# Editing a minibinder against a DUF6678 family protein

Target, a bacterial DUF6678 family protein or one domain of it: MTPSDLPNAKSTPRNPFVSYNSDEREKLRRIISERGLIGLANDTKWDEFINAIRSRTDWRPSYRFKCIDGPISDWDVGWFYHLPFPFLSVEWFDIGYLQKLRVHRLPPQEKIIDHSEWLIPLLEQVGMDYHVGADLIRIFGYSPRSFEMFDQ

Starting binder, 65 residues: MIEKFVEEFIDLLRRHGLTLEDLRDMLIEGKSVLTSPFKVKLTPVEKIFVKYVDEIEKYLDKLEQ

Structure prediction before any mutation:
Amino acid sequence: MTPSDLPNAKSTPRNPFVSYNSDEREKLRRIISERGLIGLANDTKWDEFINAIRSRTDWRPSYRFKCIDGPISDWDVGWFYHLPFPFLSVEWFDIGYLQKLRVHRLPPQEKIIDHSEWLIPLLEQVGMDYHVGADLIRIFGYSPRSFEMFDQ
Amino acid sequence: MIEKFVEEFIDLLRRHGLTLEDLRDMLIEGKSVLTSPFKVKLTPVEKIFVKYVDEIEKYLDKLEQ
Repeated sequence: MTPSDLPNAKSTPRNPFVSYNSDEREKLRRIISERGLIGLANDTKWDEFINAIRSRTDWRPSYRFKCIDGPISDWDVGWFYHLPFPFLSVEWFDIGYLQKLRVHRLPPQEKIIDHSEWLIPLLEQVGMDYHVGADLIRIFGYSPRSFEMFDQ
Repeated sequence: MIEKFVEEFIDLLRRHGLTLEDLRDMLIEGKSVLTSPFKVKLTPVEKIFVKYVDEIEKYLDKLEQ
């Protein structure tokens, strides 16, 4: 087992306002300019949203994201060590708002908890630009808004 | 048998620097994996953690008493 197989310790969260690499930020700004992107969320909005999710002790959504330089992540649940800092790089960020529970009764049942009931107010409070789909919410980091891989 | 495995697995994680608080966060997220409508990508260690999430929770509860 290697260190990369272990989740990172929560005690080292990244601060999005601290520049780790000025060359990386300059690369991102060039991409923003070349693509004609207009920011819809600043680092303060991302930080407020992320901290609210991190403070939940009952459930946290799964997420995926697309970076402005192209890569699209797999679905993840690591809110402390897998997030794509700096969020300047995030073109869109998807959250799965449904929790599907299997209830083992006769007959067996599936219960669905719809977390959009608290997620949408949170997004409104933070001031995020977002769109609600059938089983995910897409948060837009940039305009023009992309609906690629979006389930209506 | 599974209880002893869980103890040894958690001891290993703690020796690598994970606190009880870190392990509690991993429990919340591991339960979220199990109830997600999406296929979440997991590392080999995370797969083990998720597989035994209930047993791990019981062990952590025992440690905090």

The binder's second helix lay against target Arg60, Val77 and Phe80, and the following loop reached target Trp75. Its first and third helices met the target's N-terminal segment. Every structure and binding outcome here came from computation, not experiment.

Edited positions are the binder's. The incumbent is the best design so far, initially the starting binder.

## Design 1: Leu12Phe/Leu18Lys/Thr35Glu

Leu12 touched target Met1, Leu18 touched target Pro7, and Thr35 lay along target Gln99 to Leu101. The edited complex was predicted to be about as tight as the incumbent's. Glu35 formed a salt bridge with target Arg102 and Phe12 added target Leu6, while Lys18 made only glancing contact. Gains and losses may have cancelled.

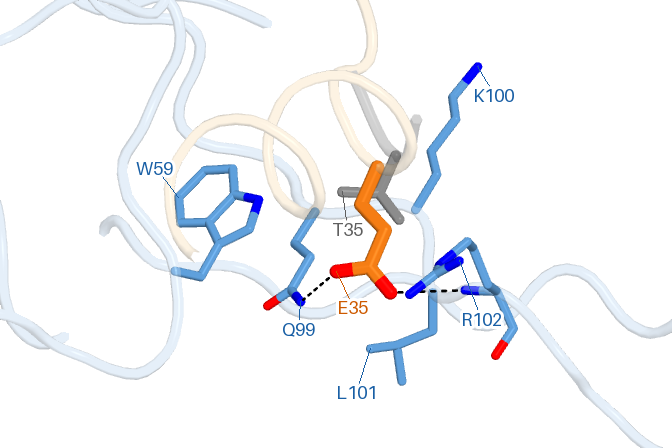
Thr35Glu near target Gln99 to Arg102, with the old side chain gray, the new one orange and target residues blue. Throughout, dashed lines are the polar contacts of just the one model drawn; the text counts only contacts that most of the models share.

## Design 2: Ser32Asp

Ser32 hydrogen-bonded to the backbone of target Arg60. The variant was computed to lower affinity. Asp32 kept that bond and touched target Trp59, but binder Ile28 lost packing and binder Glu29 lost its salt bridge to Arg60. The larger, charged group probably disturbed its neighbours.

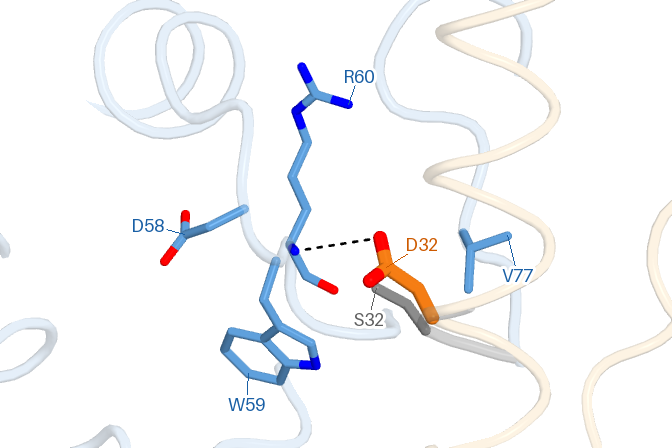
Ser32Asp near target Trp59 and Arg60.

## Design 3: Ser32Val

Valine replaced the same backbone-bonding serine. Modelled binding was far weaker than the incumbent's, and no reliable pose emerged. Valine is branched and has no hydroxyl, so it likely suited neither the space nor the polar backbone.

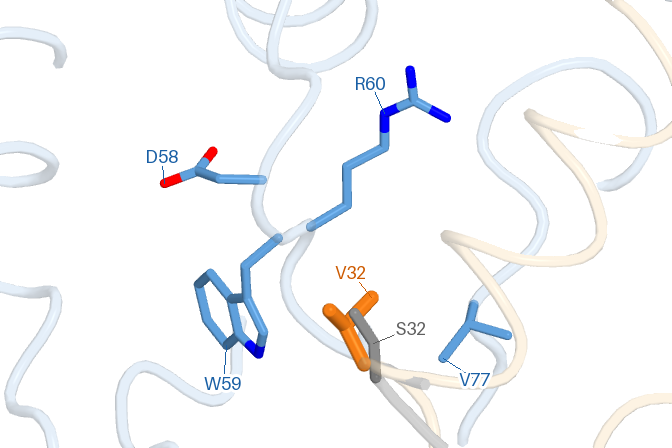
Ser32Val, overlaid on the earlier pose, near target Trp59 and Arg60.

## Design 4: Val45Arg

Val45, in the third helix, packed against target Asp5, Leu6 and Pro7. With arginine there, binding was expected to decrease. Arg45 found no stable partner, even in Asp5, and binder Leu18 lost target Pro7. This patch seemed to prefer a compact nonpolar group.

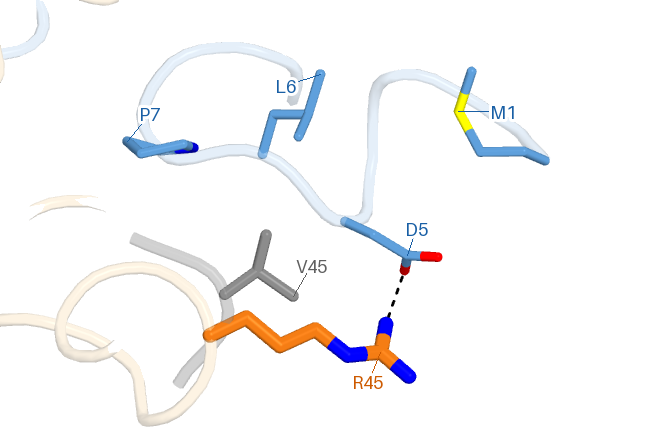
Val45Arg near target Asp5, Leu6 and Pro7.

## Design 5: Asp25Phe/Ser32Tyr/Val40Trp

Asp25 formed salt bridges with target Lys10 and Arg60, Ser32 bonded to the Arg60 backbone, and Val40 rested on target Trp75 to Val77. The complex was predicted to be far looser and could not be placed with confidence. The large rings may have crowded the interface, though none could be blamed individually.

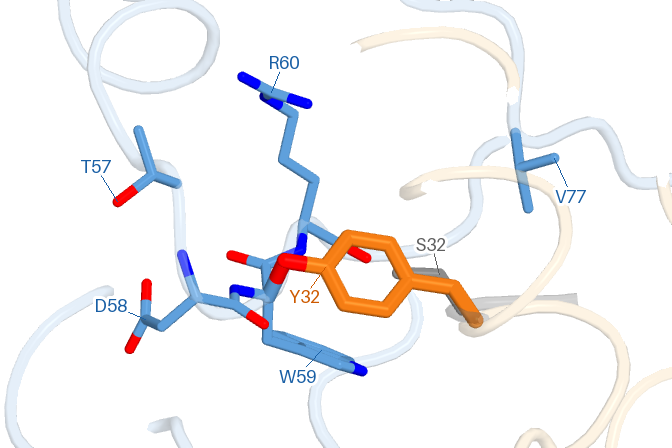
Ser32Tyr near target Trp59, Arg60 and Val77.

## Design 6: Phe38Val/Val40Thr/Thr43His

Phe38 packed against target Trp75, Gly96 and Asp135, Val40 also touched Trp75, and Thr43 grazed target Ser4 and Asp5. The variant was computed to lower affinity sharply, leaving no dependable pose. Losing nonpolar cover around Trp75 was a plausible cause, but the edits were not separated.

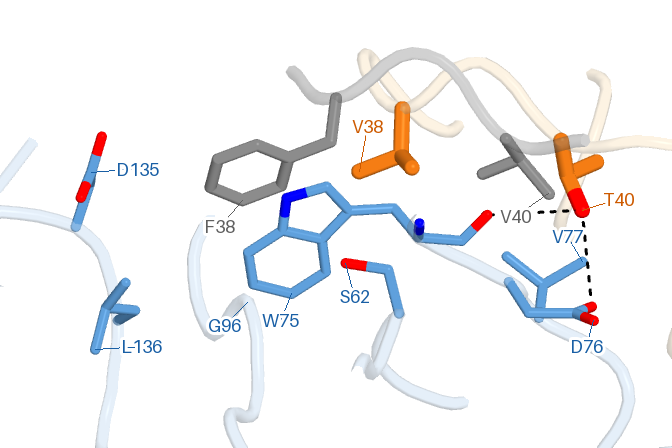
Val40Thr and Phe38Val near target Trp75, Val77 and Gly96.

## Design 7: Asp25Asn

Besides pairing with target Lys10 and Arg60, Asp25 packed on target Phe80. The variant was predicted to bind more strongly and became the incumbent. Asn25 gave up the salt bridges but hydrogen-bonded to Arg60 and stayed on Phe80. A neutral amide may be cheaper to bury beside that ring than a carboxylate.

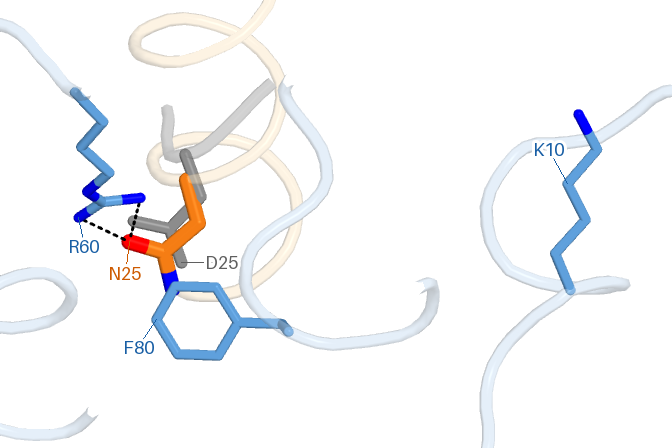
Asp25Asn near target Lys10, Arg60 and Phe80.

## Design 8: Asp22Gln/Asn25Met/Lys41Phe

In the new incumbent, Asp22 hydrogen-bonded to target Tyr81, Asn25 to target Arg60, and Lys41 lay against target Asp74. Binding was expected to fall steeply. The pose shifted, Gln22 had no lasting contact, and Met25 kept only target Phe80. Phe41 preserved the backbone bond to target Trp75, so the lost side-chain hydrogen bonds were plausible contributors.

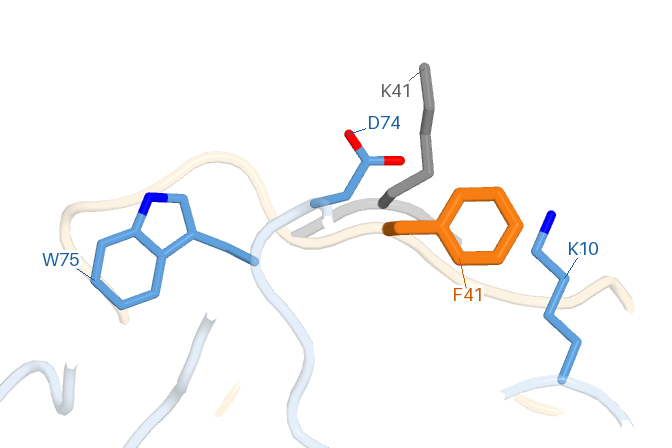
Lys41Phe near target Asp74 and Trp75.

## Design 9: Asp22Tyr/Ser32Asn/Glu46Ser

Asp22 bonded to target Tyr81, Ser32 bonded to the backbone of target Arg60, and Glu46 brushed target His82. The complex was predicted to be looser than the incumbent's. In a shifted pose, Tyr22 packed on Tyr81 without the hydrogen bond. Asn32 kept its bond but met target Trp59, as Asp32 had, suggesting again that size mattered there.

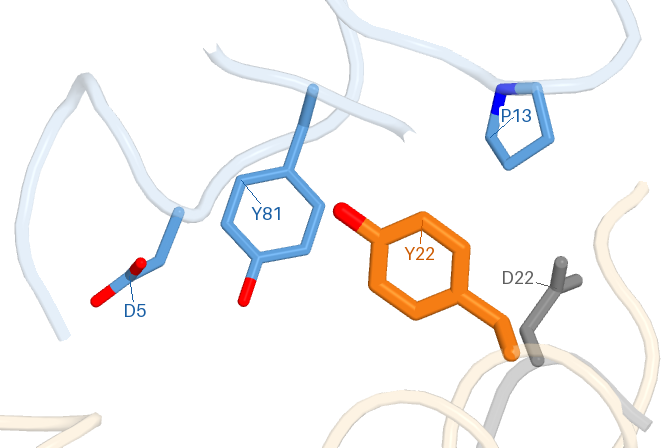
Asp22Tyr near target Pro13 and Tyr81.

## Design 10: Met26Phe

Met26 only skimmed target Asn8. The edit was computed to preserve affinity and was not kept. Phe26 packed against target Tyr81 as the pose moved, but this aromatic contact alone brought no clear benefit.

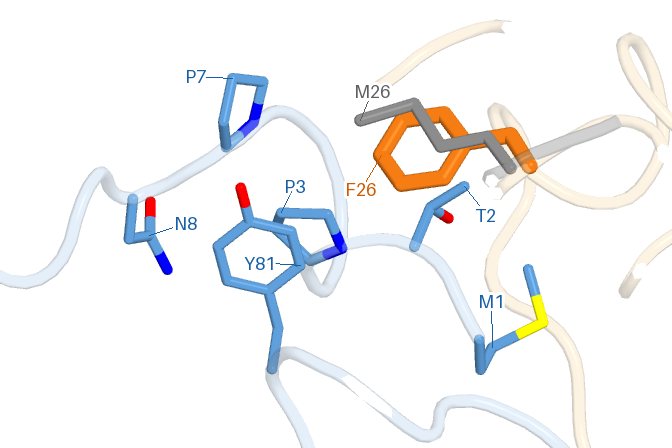
Met26Phe near target Pro7, Asn8 and Tyr81.

## Design 11: Leu18Lys/Asp22Ser/Phe38Met

Leu18 grazed target Asn8 and Tyr81, Asp22 bonded to Tyr81, and Phe38 sat between target Trp75 and Leu136. Modelled binding was much weaker, with no trustworthy pose. Lys18 had been tolerated in design 1, which cast more suspicion on losing the carboxylate at 22 or the ring at 38.

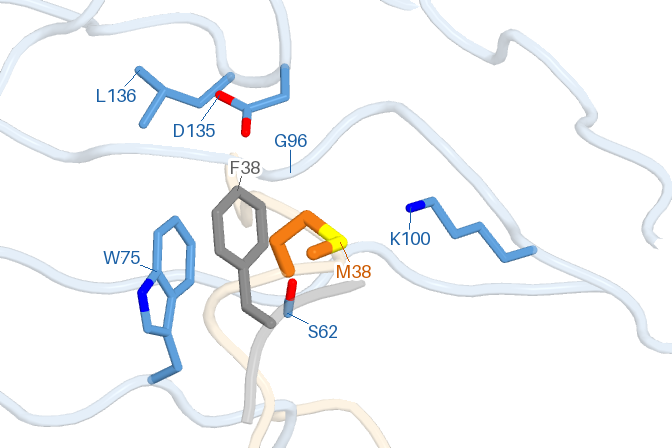
Phe38Met, overlaid on the earlier pose, near target Trp75, Gly96 and Leu136.

## Design 12: Leu12Phe

Leu12, in the first helix, touched target Leu6. Binding was expected to stay level, and the incumbent stood. Phe12 also reached target Met1, but contact with a probably mobile chain end may have been worth little.

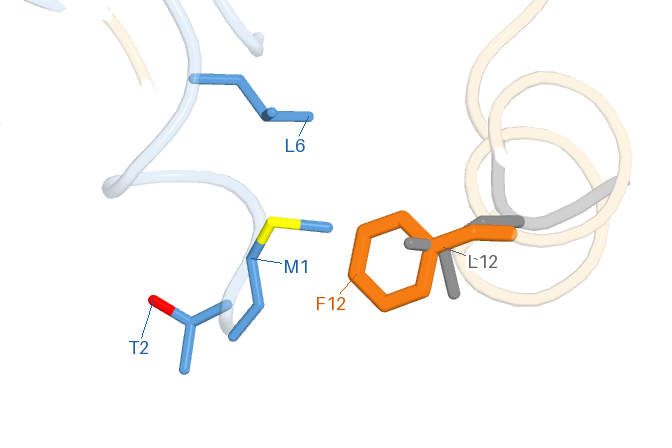
Leu12Phe near target Met1 and Leu6.

## Design 13: Leu12Phe/Leu18Phe/Met26Phe

Leu12 rested on target Leu6, while Leu18 and Met26 both skimmed target Asn8. The complex was predicted to be tighter, and all three edits were carried forward. The pose shifted, with Phe18 packing on target Leu6, Pro7, Ala9 and Tyr81, Phe12 on Met1 and Leu6, and Phe26 on Tyr81.

The rings apparently formed a nonpolar surface spanning the target's N-terminal segment and Tyr81. Phe12 and Phe26 had each made little difference alone, pointing to Phe18 or to cooperation among them; Phe18 was never tested singly.

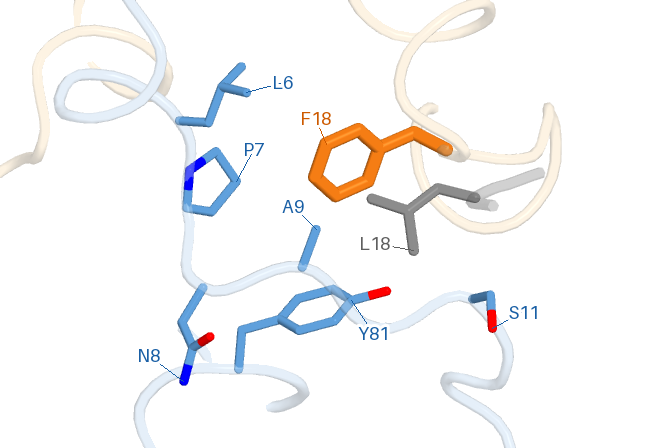
Leu18Phe near target Leu6, Pro7, Ala9 and Tyr81.

## Design 14: Glu29Asp/Phe38Tyr/Glu46Asp

Glu29 paired with target Arg60 and bonded to the backbone of target Trp79. Phe38 packed on target Trp75, and Glu46 sat near the like-charged target Asp76. The variant was computed to preserve affinity and was set aside. Asp29 kept both polar links, Tyr38 added hydrogen bonds to target Asp135, and Asp46 cleared Asp76. Packing lost by binder Pro37 and Val40 may have offset the gains.

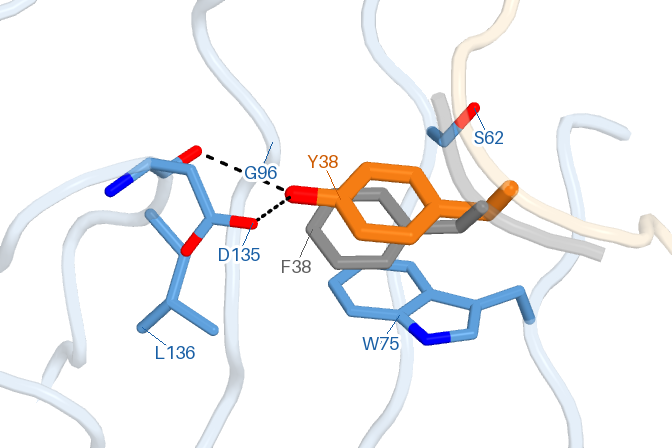
Phe38Tyr near target Ser62, Trp75 and Asp135.

## Design 15: Asn25Trp

Asn25 hydrogen-bonded to target Arg60 and packed on target Phe80. The variant was predicted to bind less strongly. Trp25 spread onto target Pro13, Arg54 and Trp79 but lost the hydrogen bond, and binder Phe18 and Asp22 both lost target Tyr81. Its bulk probably displaced more useful contacts.

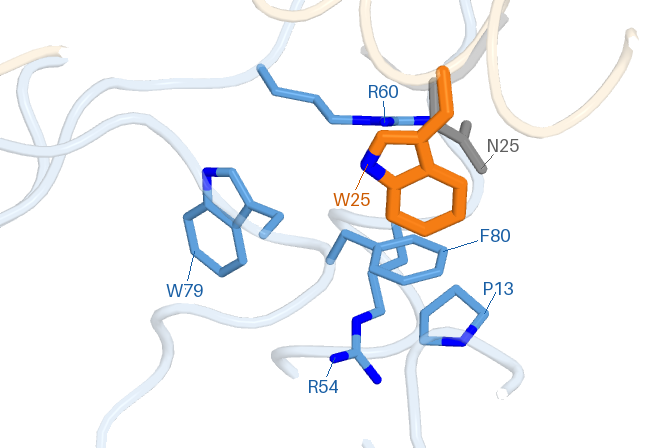
Asn25Trp near target Pro13, Arg60, Trp79 and Phe80.

## Design 16: Lys39Ser

Lys39, in the binder's loop, made only passing contact with target Trp75. Binding was expected to remain level, so the incumbent stayed. Ser39 was just as peripheral, suggesting that neither length nor charge mattered much here.

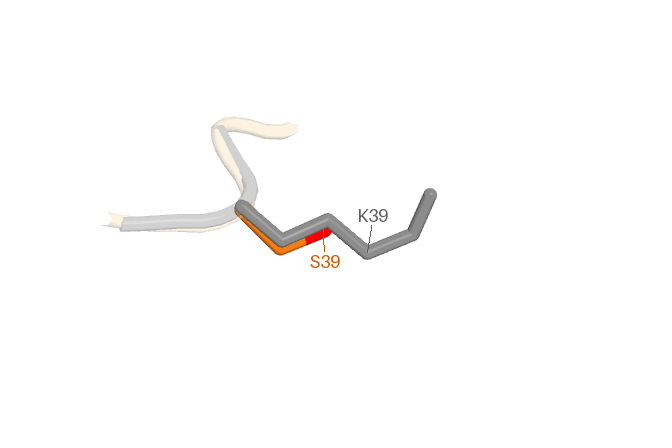
Lys39Ser, with no target residue close enough to be drawn.

## Design 17: Asn25Asp/Thr35Glu/Phe38Lys

Asn25 bonded to target Arg60, Thr35 lay along target Gln99 to Leu101, and Phe38 covered target Trp75 and Gly96. The complex was predicted to be looser. Asp25 and Lys38 formed salt bridges with target Arg60 and Asp135 respectively, and Glu35 bonded to Gln99, but Lys38 left Gly96. Reversing the edit from design 7 and removing the ring may both have contributed.

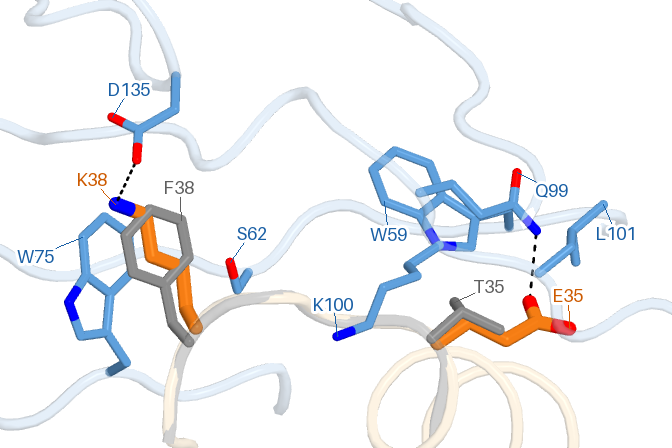
Thr35Glu and Phe38Lys near target Trp75, Gln99 and Asp135.

## The final design

Design 13 was the best overall, carrying Leu12Phe/Leu18Phe/Asp25Asn/Met26Phe. It had a confidently modelled interface and was predicted to bind more strongly than the starting binder.

Final sequence: MIEKFVEEFIDFLRRHGFTLEDLRNFLIEGKSVLTSPFKVKLTPVEKIFVKYVDEIEKYLDKLEQ

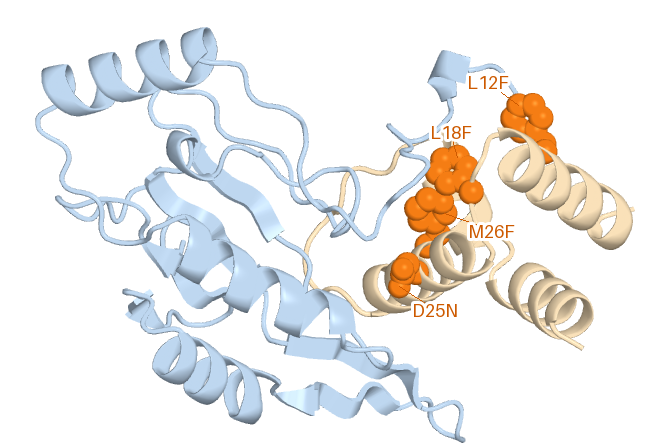
The whole final complex, with the target pale blue, the binder pale orange and the side chains that differ from the start as orange spheres.

## What this target wants

Around target Arg60, the predictions favored small polar side chains: serine at binder position 32 and neutral asparagine at 25, with an acid at 29 supplying the salt bridge. Every replacement of Ser32 fared worse, as did every design with a large hydrophobic residue at 25.

Along the target's N-terminal segment and Tyr81, they favored phenylalanines at 12, 18 and 26 together, and valine over arginine at 45. Asp22 appeared worth keeping for its bond to Tyr81, although it was only changed in combinations.

Near target Trp75, the same caveat applied to keeping an aromatic ring at 38 and valine at 40. Binder positions 35 and 41 made backbone hydrogen bonds to target Lys100 and Trp75 that survived side-chain changes, and position 39 tolerated serine. Overall, the predictions argued against adding bulk near Arg60 or trading nonpolar packing for charge.